# Mutations in a minibinder against L-rhamnose mutarotase

The target is L-rhamnose mutarotase from Bacillales.

Target sequence: MSTTRTIGFKIAKLYPDQVKHYEQLHNEIPELNKKYMQEAGIISLRIFRDGVGLFMVVEADSMFEAPERFVDPVVEERWQQLTGACFSEMWVDANEIYAFTRRED

Starting binder sequence: DPEVLRRRVRALIQRTIREAYRRYRRGEGTYEEISQRAVREFRRELRRLFGRARLSDAEEQAYIRIFARELYISFQM

Predicted complex (target, then binder):
Amino acid sequence: MSTTRTIGFKIAKLYPDQVKHYEQLHNEIPELNKKYMQEAGIISLRIFRDGVGLFMVVEADSMFEAPERFVDPVVEERWQQLTGACFSEMWVDANEIYAFTRRED
Amino acid sequence: DPEVLRRRVRALIQRTIREAYRRYRRGEGTYEEISQRAVREFRRELRRLFGRARLSDAEEQAYIRIFARELYISFQM
């Protein structure tokens, strides 16, 4: 059965004085979170920044066999407190209005 | 109609995550407490949306895993 891939696009905003901190935090993402992302069928996740604006592109597989997430709650809470404090506006989905895909021969 | 159902599930995911985020920002619980509540609410509303005859246990678990992934992305990234 073929893998169904989805592409999502999200937008967020940072407080101006948190831009450098947010970027530094992403160099320090906990290994358990990286492991979860791989097991949860995330094929790629990229975050771009322009000023205070953040733009995320996520490509993910809908056919994955990981259980419900099990990560250390203490690590997750600390990570959320560090990263969540950076946002003036949380991640929201953007609507896709056009897509072109090259045909595969 | 499968396309209508997929759109409704996607809307449910986003609505549930937004509500969870608002609760967390108001200080209504820890991340663990808020996320666990969000999963329970999503499961309940998912079952209402499909009805028992149209949602197998396996399909439900697949949707819950997708929800958990979206919740993680929205809160942790």
């Amino acid at each position: 059965m073929s893998t169904t891939r989805t592409i999502g696009f999200k937008i967020a905003k940072l407080y101006p004085d948190q831009v450098k901190h947010y970027e530094q935090l992403h160099n320090e993402i906990p290994e358990l979170n990286k492991k979860y992302m791989q097991e949860a069928g995330i094929i790629s996740l990229r975050i771009f920044r322009d000023g205070v604006g953040l733009f995320m592109v996520v490509e993910a597989d809908s056919m994955f066999e990981a259980p419900e997430r099990f990560v250390d709650p203490v690590v997750e809470e600390r990570w959320q407190q560090l990263t969540g404090a950076c946002f003036s506006e949380m991640w929201v989905d953007a609507n896709e209005i056009y897509a072109f895909t090259r045909r595969e021969d | 109609d499968p396309e209508v159902l997929r759109r409704r599930v996607r809307a449910l995911i986003q609505r549930t995550i937004r509500e969870a985020y608002r609760r967390y920002r108001r200080g209504e619980g820890t991340y663990e407490e808020i996320s666990q509540r969000a999963v329970r609410e999503f499961r309940r509303e998912l079952r209402r949306l499909f009805g028992r005859a149209r949602l197998s246990d396996a399909e439900e678990q697949a949707y819950i895993r997708i929800f958990a992934r979206e919740l993680y992305i929205s809160f942790q990234m």

All structures here are computed models, and every effect on binding is a prediction rather than a measurement.

## Round 1: Arg69Asn, Tyr72Leu and Phe75Met

These mutations lie in the binder's third helix. Arg69 hydrogen-bonds to the backbone of target Ala40 and Asp61 and lies against Ile42, Ala60 and Phe64. Tyr72 hydrogen-bonds to target Asn33 and rests on Tyr36 and Met37, while Phe75 meets target Gln80.

The variant is a much poorer predicted binder than the starting design. Met75 keeps its partner, but Asn69 reaches only target Ala40 and Leu72 merely grazes the surface. The shorter side chains probably leave this patch underfilled.

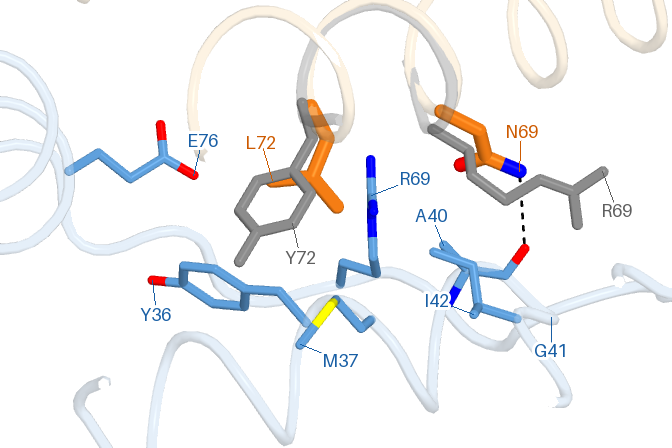
Arg69Asn and Tyr72Leu near target Tyr36, Met37, Ala40 and Ile42, with old side chains gray, new ones orange and target residues blue. Each close-up shows one of several predicted models, with close polar atoms joined by dashes; only those that persist from model to model count as bonds in the text.

## Round 2: Tyr21Val and Arg69Tyr

Binder Tyr21, in the first helix, rests on target Met90, and Arg69 spans the backbone of target Ala40 and Asp61.

The calculation strongly disfavors the pair. Val21 still touches Met90, while Tyr69 lies against target Ile42, Val58 and Ala60 without the backbone hydrogen bonds. A rigid ring may fit poorly at 69, or valine may cover too little at 21.

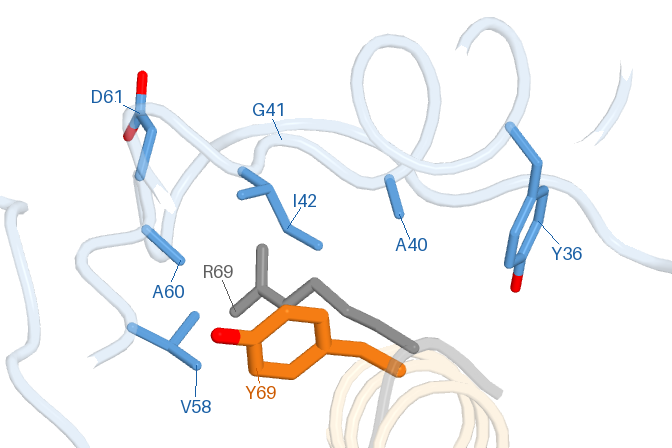
Arg69Tyr near target Ala40, Ile42, Val58 and Ala60.

## Round 3: Phe75Tyr and Met77Ser

Binder Phe75 contacts target Gln80. The terminal Met77 sits among target Met37, Leu45, Ile47 and Met56, and its backbone hydrogen-bonds to Tyr22 and His26.

This variant is expected to be a weaker binder. Tyr75 adds a contact with target Met90. Ser77 keeps the backbone bonds but trades the hydrophobic cluster for target Trp91. That trade or the added hydroxyl at 75 could be responsible.

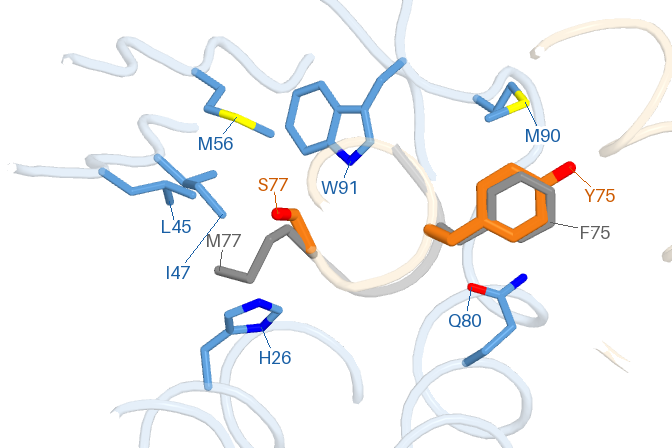
Met77Ser and Phe75Tyr near target His26, Met56, Gln80 and Trp91.

## Round 4: Ile73Val and Met77Lys

Binder Ile73 nestles against target Lys10, Ile42, Met56 and Val58, beside the cluster that holds Met77.

Together the mutations are predicted to be very harmful. Val73 loses target Ile42 and Val58, and Lys77 brings a charge among Met37, Leu45, Met56 and Trp91. Looser packing and a partly buried charge are both plausible costs.

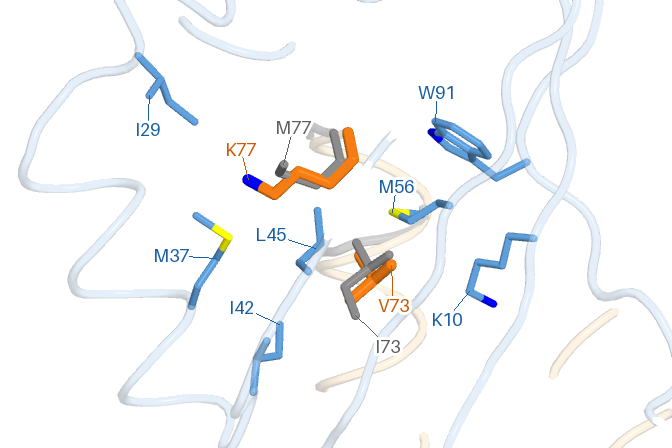
Met77Lys and Ile73Val near target Ile42, Leu45, Met56 and Trp91.

## Round 5: Arg25Ile and Arg69Glu

Binder Arg25, in the first helix, only brushes target Tyr15, Gly84 and Phe87, whereas Arg69 bonds to the target backbone.

The result is a far poorer predicted binder. Ile25 finds no lasting partner, and Glu69 makes only faint contact with target Tyr36, Ala40 and Ala60. Glutamate cannot donate hydrogen bonds to backbone carbonyls and is poorly suited to nonpolar packing, which may explain the loss.

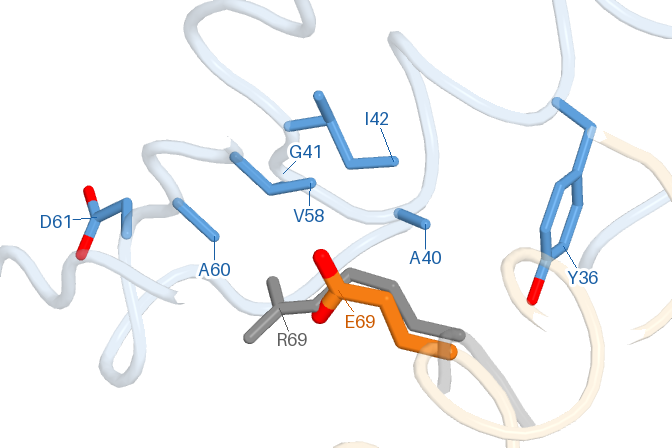
Arg69Glu near target Tyr36, Ala40, Ala60 and Asp61.

## Round 6: Ile73Phe and Phe75Trp

Both mutations enlarge a binder side chain: Ile73 faces target Lys10, Ile42, Met56 and Val58, and Phe75 faces target Gln80.

The pair is heavily disfavored by the calculation. The model cannot place the binder reliably, so no new contacts can be assigned. Crowding at the enclosed position 73 is one possible cause.

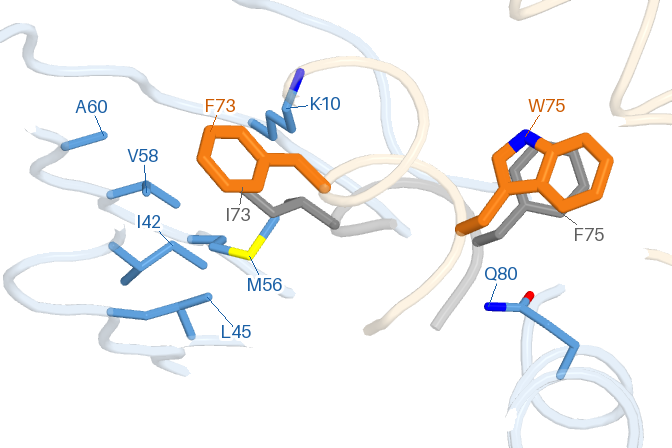
Ile73Phe and Phe75Trp near target Ile42, Met56, Val58 and Gln80.

## Round 7: Arg69Leu and Met77Ser

Binder Arg69 still bonds to target Ala40 and Asp61, and Met77 occupies the cluster around target Leu45 and Ile47.

This variant is a better predicted binder and replaces the starting sequence as the best design so far. Leu69 settles against target Ala60 and Ser62, and Ser77 meets Trp91 while keeping its backbone bonds. Binder Arg65 gains a salt bridge to target Glu65, and binder Tyr72 a hydrogen bond to the backbone of target Met37.

Because Met77Ser also appears in round 3, the difference points to Leu69 or to retaining Phe75. Leucine may cover this patch without the cost of burying a charge.

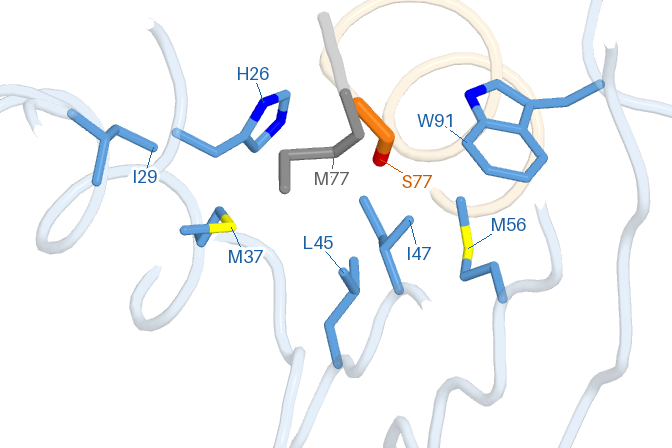
Met77Ser near target His26, Leu45, Met56 and Trp91.

## Round 8: Glu32Asp and Leu69Ala

Binder Glu32, in the second helix, touches target Pro73, and Leu69 covers target Ala60 and Ser62.

A much weaker binder is expected. Asp32 retains its contact, but Ala69 only skims target Ala40. The lost nonpolar bulk at 69 is the likelier cause.

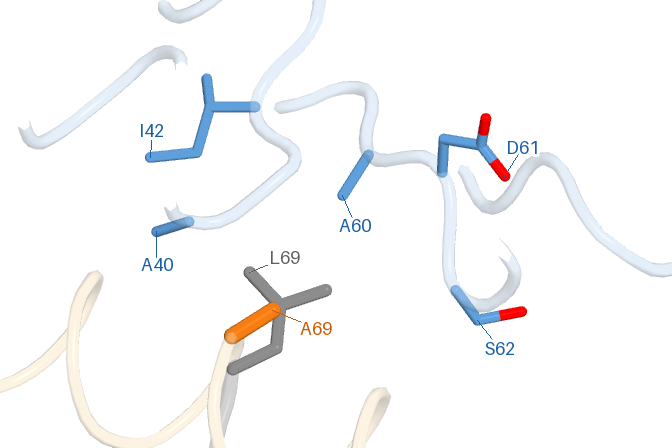
Leu69Ala near target Ala40, Ala60 and Ser62.

## Round 9: Tyr72Phe and Phe75Gln

Binder Tyr72 bonds to the backbone of target Met37 and also contacts Ala40 and Ile42. Phe75 lies against target Gln80.

The combination is predicted to be harmless but offers no gain, so it is not kept. Phe72 loses the hydrogen bond yet adds target Tyr36 and Glu76, and Gln75 hydrogen-bonds to Gln80. The hydroxyl at 72 appears dispensable, although opposing effects could cancel.

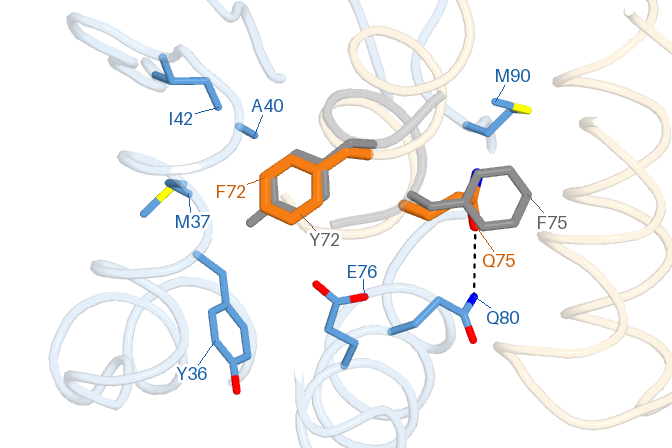
Tyr72Phe and Phe75Gln near target Tyr36, Met37, Ile42 and Gln80.

## Round 10: Tyr21Phe and Glu70Met

Binder Tyr21 contacts target Met90. Glu70, in the third helix, forms a salt bridge with target Lys10 but also lies near the like-charged Asp93.

The calculation disfavors this variant. Phe21 keeps Met90, whereas Met70 scarcely reaches Lys10, and binder Arg10 loses a salt bridge to target Asp93. Disruption of this charge network probably outweighs any relief of repulsion.

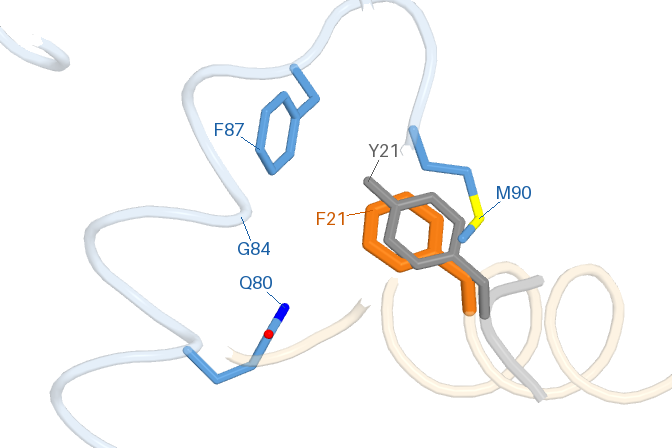
Tyr21Phe near target Phe87 and Met90.

## Round 11: Tyr21Trp, Tyr72Phe and Ser74Val

Binder Tyr21 rests on target Met90, and Tyr72 bonds to the backbone of target Met37. Ser74, in the third helix, lightly touches target Lys10, Met90 and Trp91.

The variant is expected to be a stronger binder and becomes the best design so far. Trp21 spans target Phe87 and Met90, Phe72 adds Tyr36, and Val74 presses against Trp91. Binder Arg18 also reaches Met90. Broader hydrophobic coverage is a likely reason, though no single mutation can be credited.

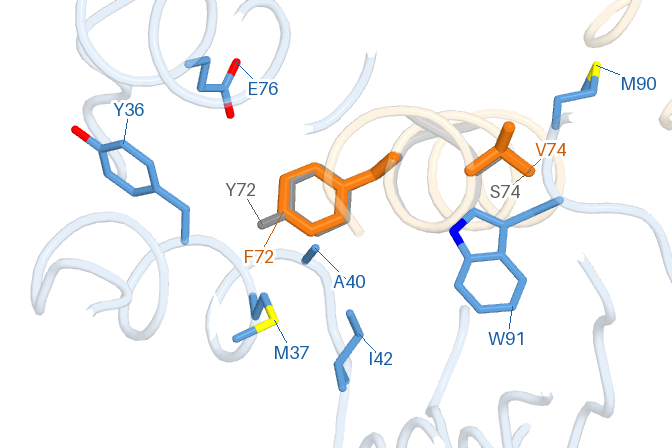
Tyr72Phe and Ser74Val near target Tyr36, Met37, Met90 and Trp91.

## Round 12: Ala11Arg, Leu49Ala and Arg52Pro

Binder Ala11 in the first helix, Leu49 in the second and Arg52 in a loop have no persistent contact with the target.

The mutations are predicted to be harmless, and the best design so far stands. The replacements also stay clear of the target, which probably explains the tolerance.

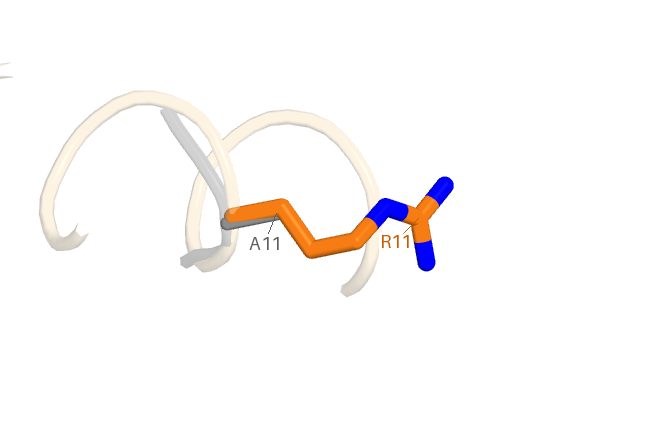
Ala11Arg, with no target residue close enough to be drawn.

## Round 13: Gln14Arg, Glu32Ala and Arg65Lys

Binder Gln14, in the first helix, hydrogen-bonds to target Asp93, and Glu32 now only brushes target Pro73 and Glu77. Arg65, in the third helix, contacts target Met63 and pairs with Glu65.

The calculation neither favors nor disfavors the set, which is dropped. Arg14 forms a salt bridge with Asp93, Lys65 preserves the one with Glu65, and Ala32 remains peripheral. These appear to be roughly equivalent exchanges.

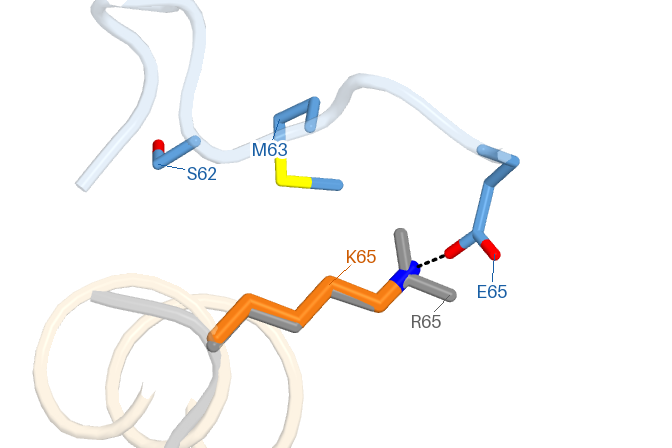
Arg65Lys near target Ser62, Met63 and Glu65.

## Round 14: Ile17Gln, Tyr31His and Phe75Glu

Binder Ile17, in the first helix, grazes target Met90. Tyr31, in the second, lies against target Glu76 and has a backbone hydrogen bond with Glu77. Phe75 contacts target Gln80.

This is a markedly poorer predicted binder. Gln17 loses touch with the target and His31 keeps similar contacts, while Glu75 places a negative charge near target Glu76. Repulsion is a likely contributor, since neutral glutamine at 75 is tolerated in round 9.

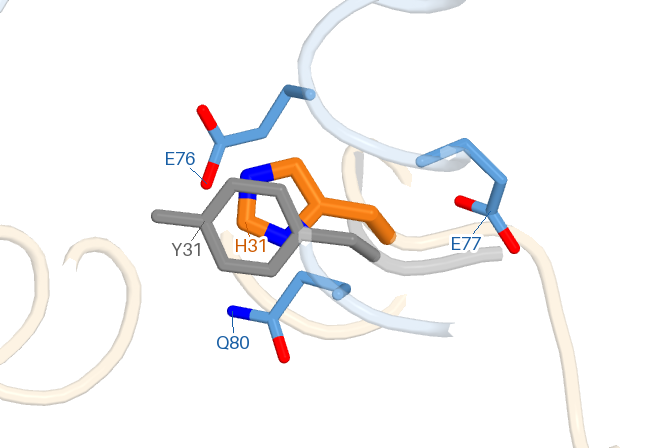
Tyr31His near target Glu76, Glu77 and Gln80.

## Round 15: Ala62Leu, Glu70Ala and Gln76Gly

In the binder's third helix, Ala62 is in slight contact with target Met63, and Glu70 pairs with target Lys10. Gln76 hydrogen-bonds to the backbone of target Glu76 and lies against Trp79.

The set is predicted to be very harmful. Leu62 engages Met63, but Ala70 loses the salt bridge and Gly76 keeps only a backbone bond to Trp79. Binder Leu69 also leaves target Ala60 and Ser62. These losses probably add up, and glycine may loosen the helix end.

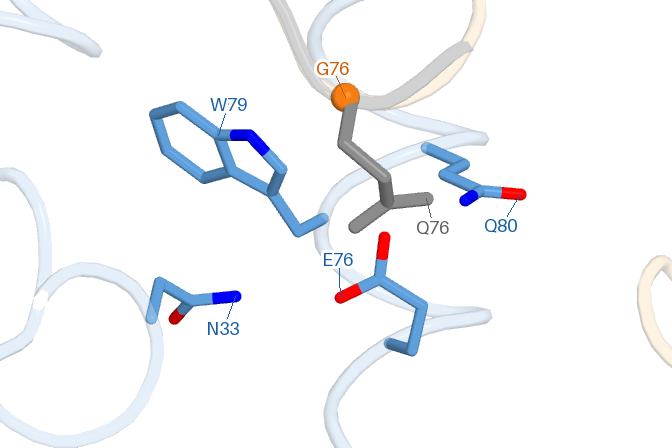
Gln76Gly near target Asn33, Glu76 and Trp79.

## Round 16: Arg25Gln and Arg65Ala

Binder Arg25 has no stable partner, while Arg65 contacts target Met63 and forms a salt bridge with Glu65.

The variant is expected to bind about as well as the best design so far and is not adopted. Gln25 hydrogen-bonds to the backbone of target Gly84, and Ala65 gives up the salt bridge. Either that bridge contributes little or the new bond offsets its loss.

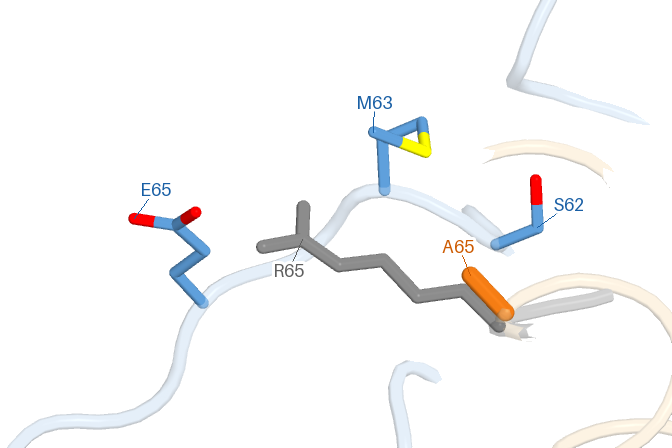
Arg65Ala near target Ser62, Met63 and Glu65.

## Round 17: Gln76Met and Ser77Gly

Binder Gln76 bonds to the backbone of target Glu76, and Ser77 rests against target Trp91.

The calculation disfavors the pair. Met76 contacts target Asn33 and Trp79 but lacks the side-chain hydrogen bond, and Gly77 loses Trp91. The backbone bonds persist, suggesting that at least one of the original side chains matters.

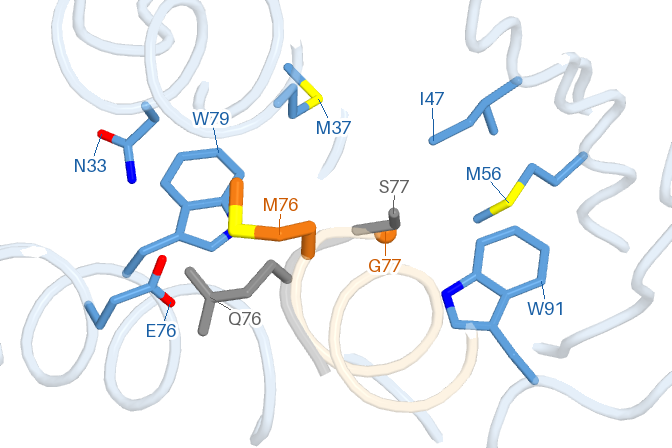
Ser77Gly and Gln76Met near target Asn33, Glu76, Trp79 and Trp91.

## Round 18: Glu32Arg and Ile66Leu

Binder Glu32 brushes target Pro73 and Glu77, and Ile66, in the third helix, brushes target Ser62.

The mutations are predicted to be harmless, with no gain to carry forward. Arg32 sits closer against Pro73 and Leu66 against Ser62, but these peripheral contacts seem to add little.

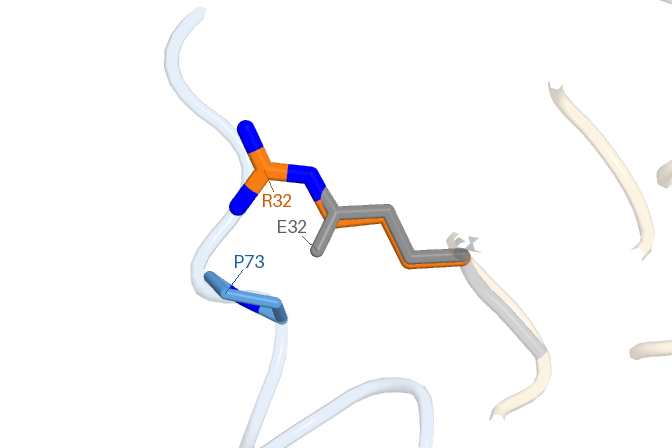
Glu32Arg near target Pro73.

## The best design

The round 11 design is the best overall and a far better predicted binder than the start, with a confidently modeled interface. It carries Tyr21Trp, Arg69Leu, Tyr72Phe, Ser74Val and Met77Ser.

Final binder sequence: DPEVLRRRVRALIQRTIREAWRRYRRGEGTYEEISQRAVREFRRELRRLFGRARLSDAEEQAYIRIFALELFIVFQS

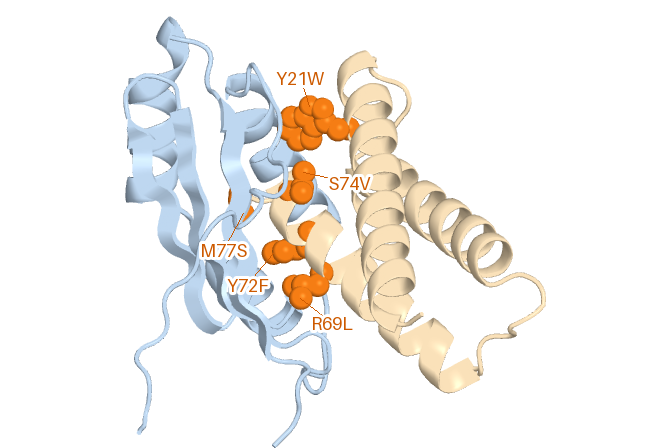
The final complex, with the target pale blue, the binder pale orange and side chains that differ from the start as orange spheres.

## What the predictions favor against this target

The binder's third helix and terminal residue carry most of the interface. The predictions favor a nonpolar face made of leucine at 69 against target Ala40, Ala60 and Ser62, an aromatic ring at 72 over Tyr36 and Met37, and isoleucine at 73 against Ile42, Met56 and Val58. Valine at 74 and tryptophan at 21 extend this face to target Trp91, Phe87 and Met90.

Among the polar contacts, the predictions favor glutamate at 70 for target Lys10, glutamine at 76 for the Glu76 backbone, and a hydrogen-bond donor at 14 for Asp93. Serine suffices at 77, where the backbone bonds to target Tyr22 and His26. Position 75 accepts phenylalanine or glutamine beside target Gln80, and positions 32 and 65 appear permissive.

Changes to avoid are alanine, asparagine, glutamate or tyrosine at 69, a smaller or bulkier residue at 73, loss of the acid at 70, an acid at 75, lysine at 77, and glycine at 76 or 77. Each was tested alongside other mutations, so these individual preferences remain inferences.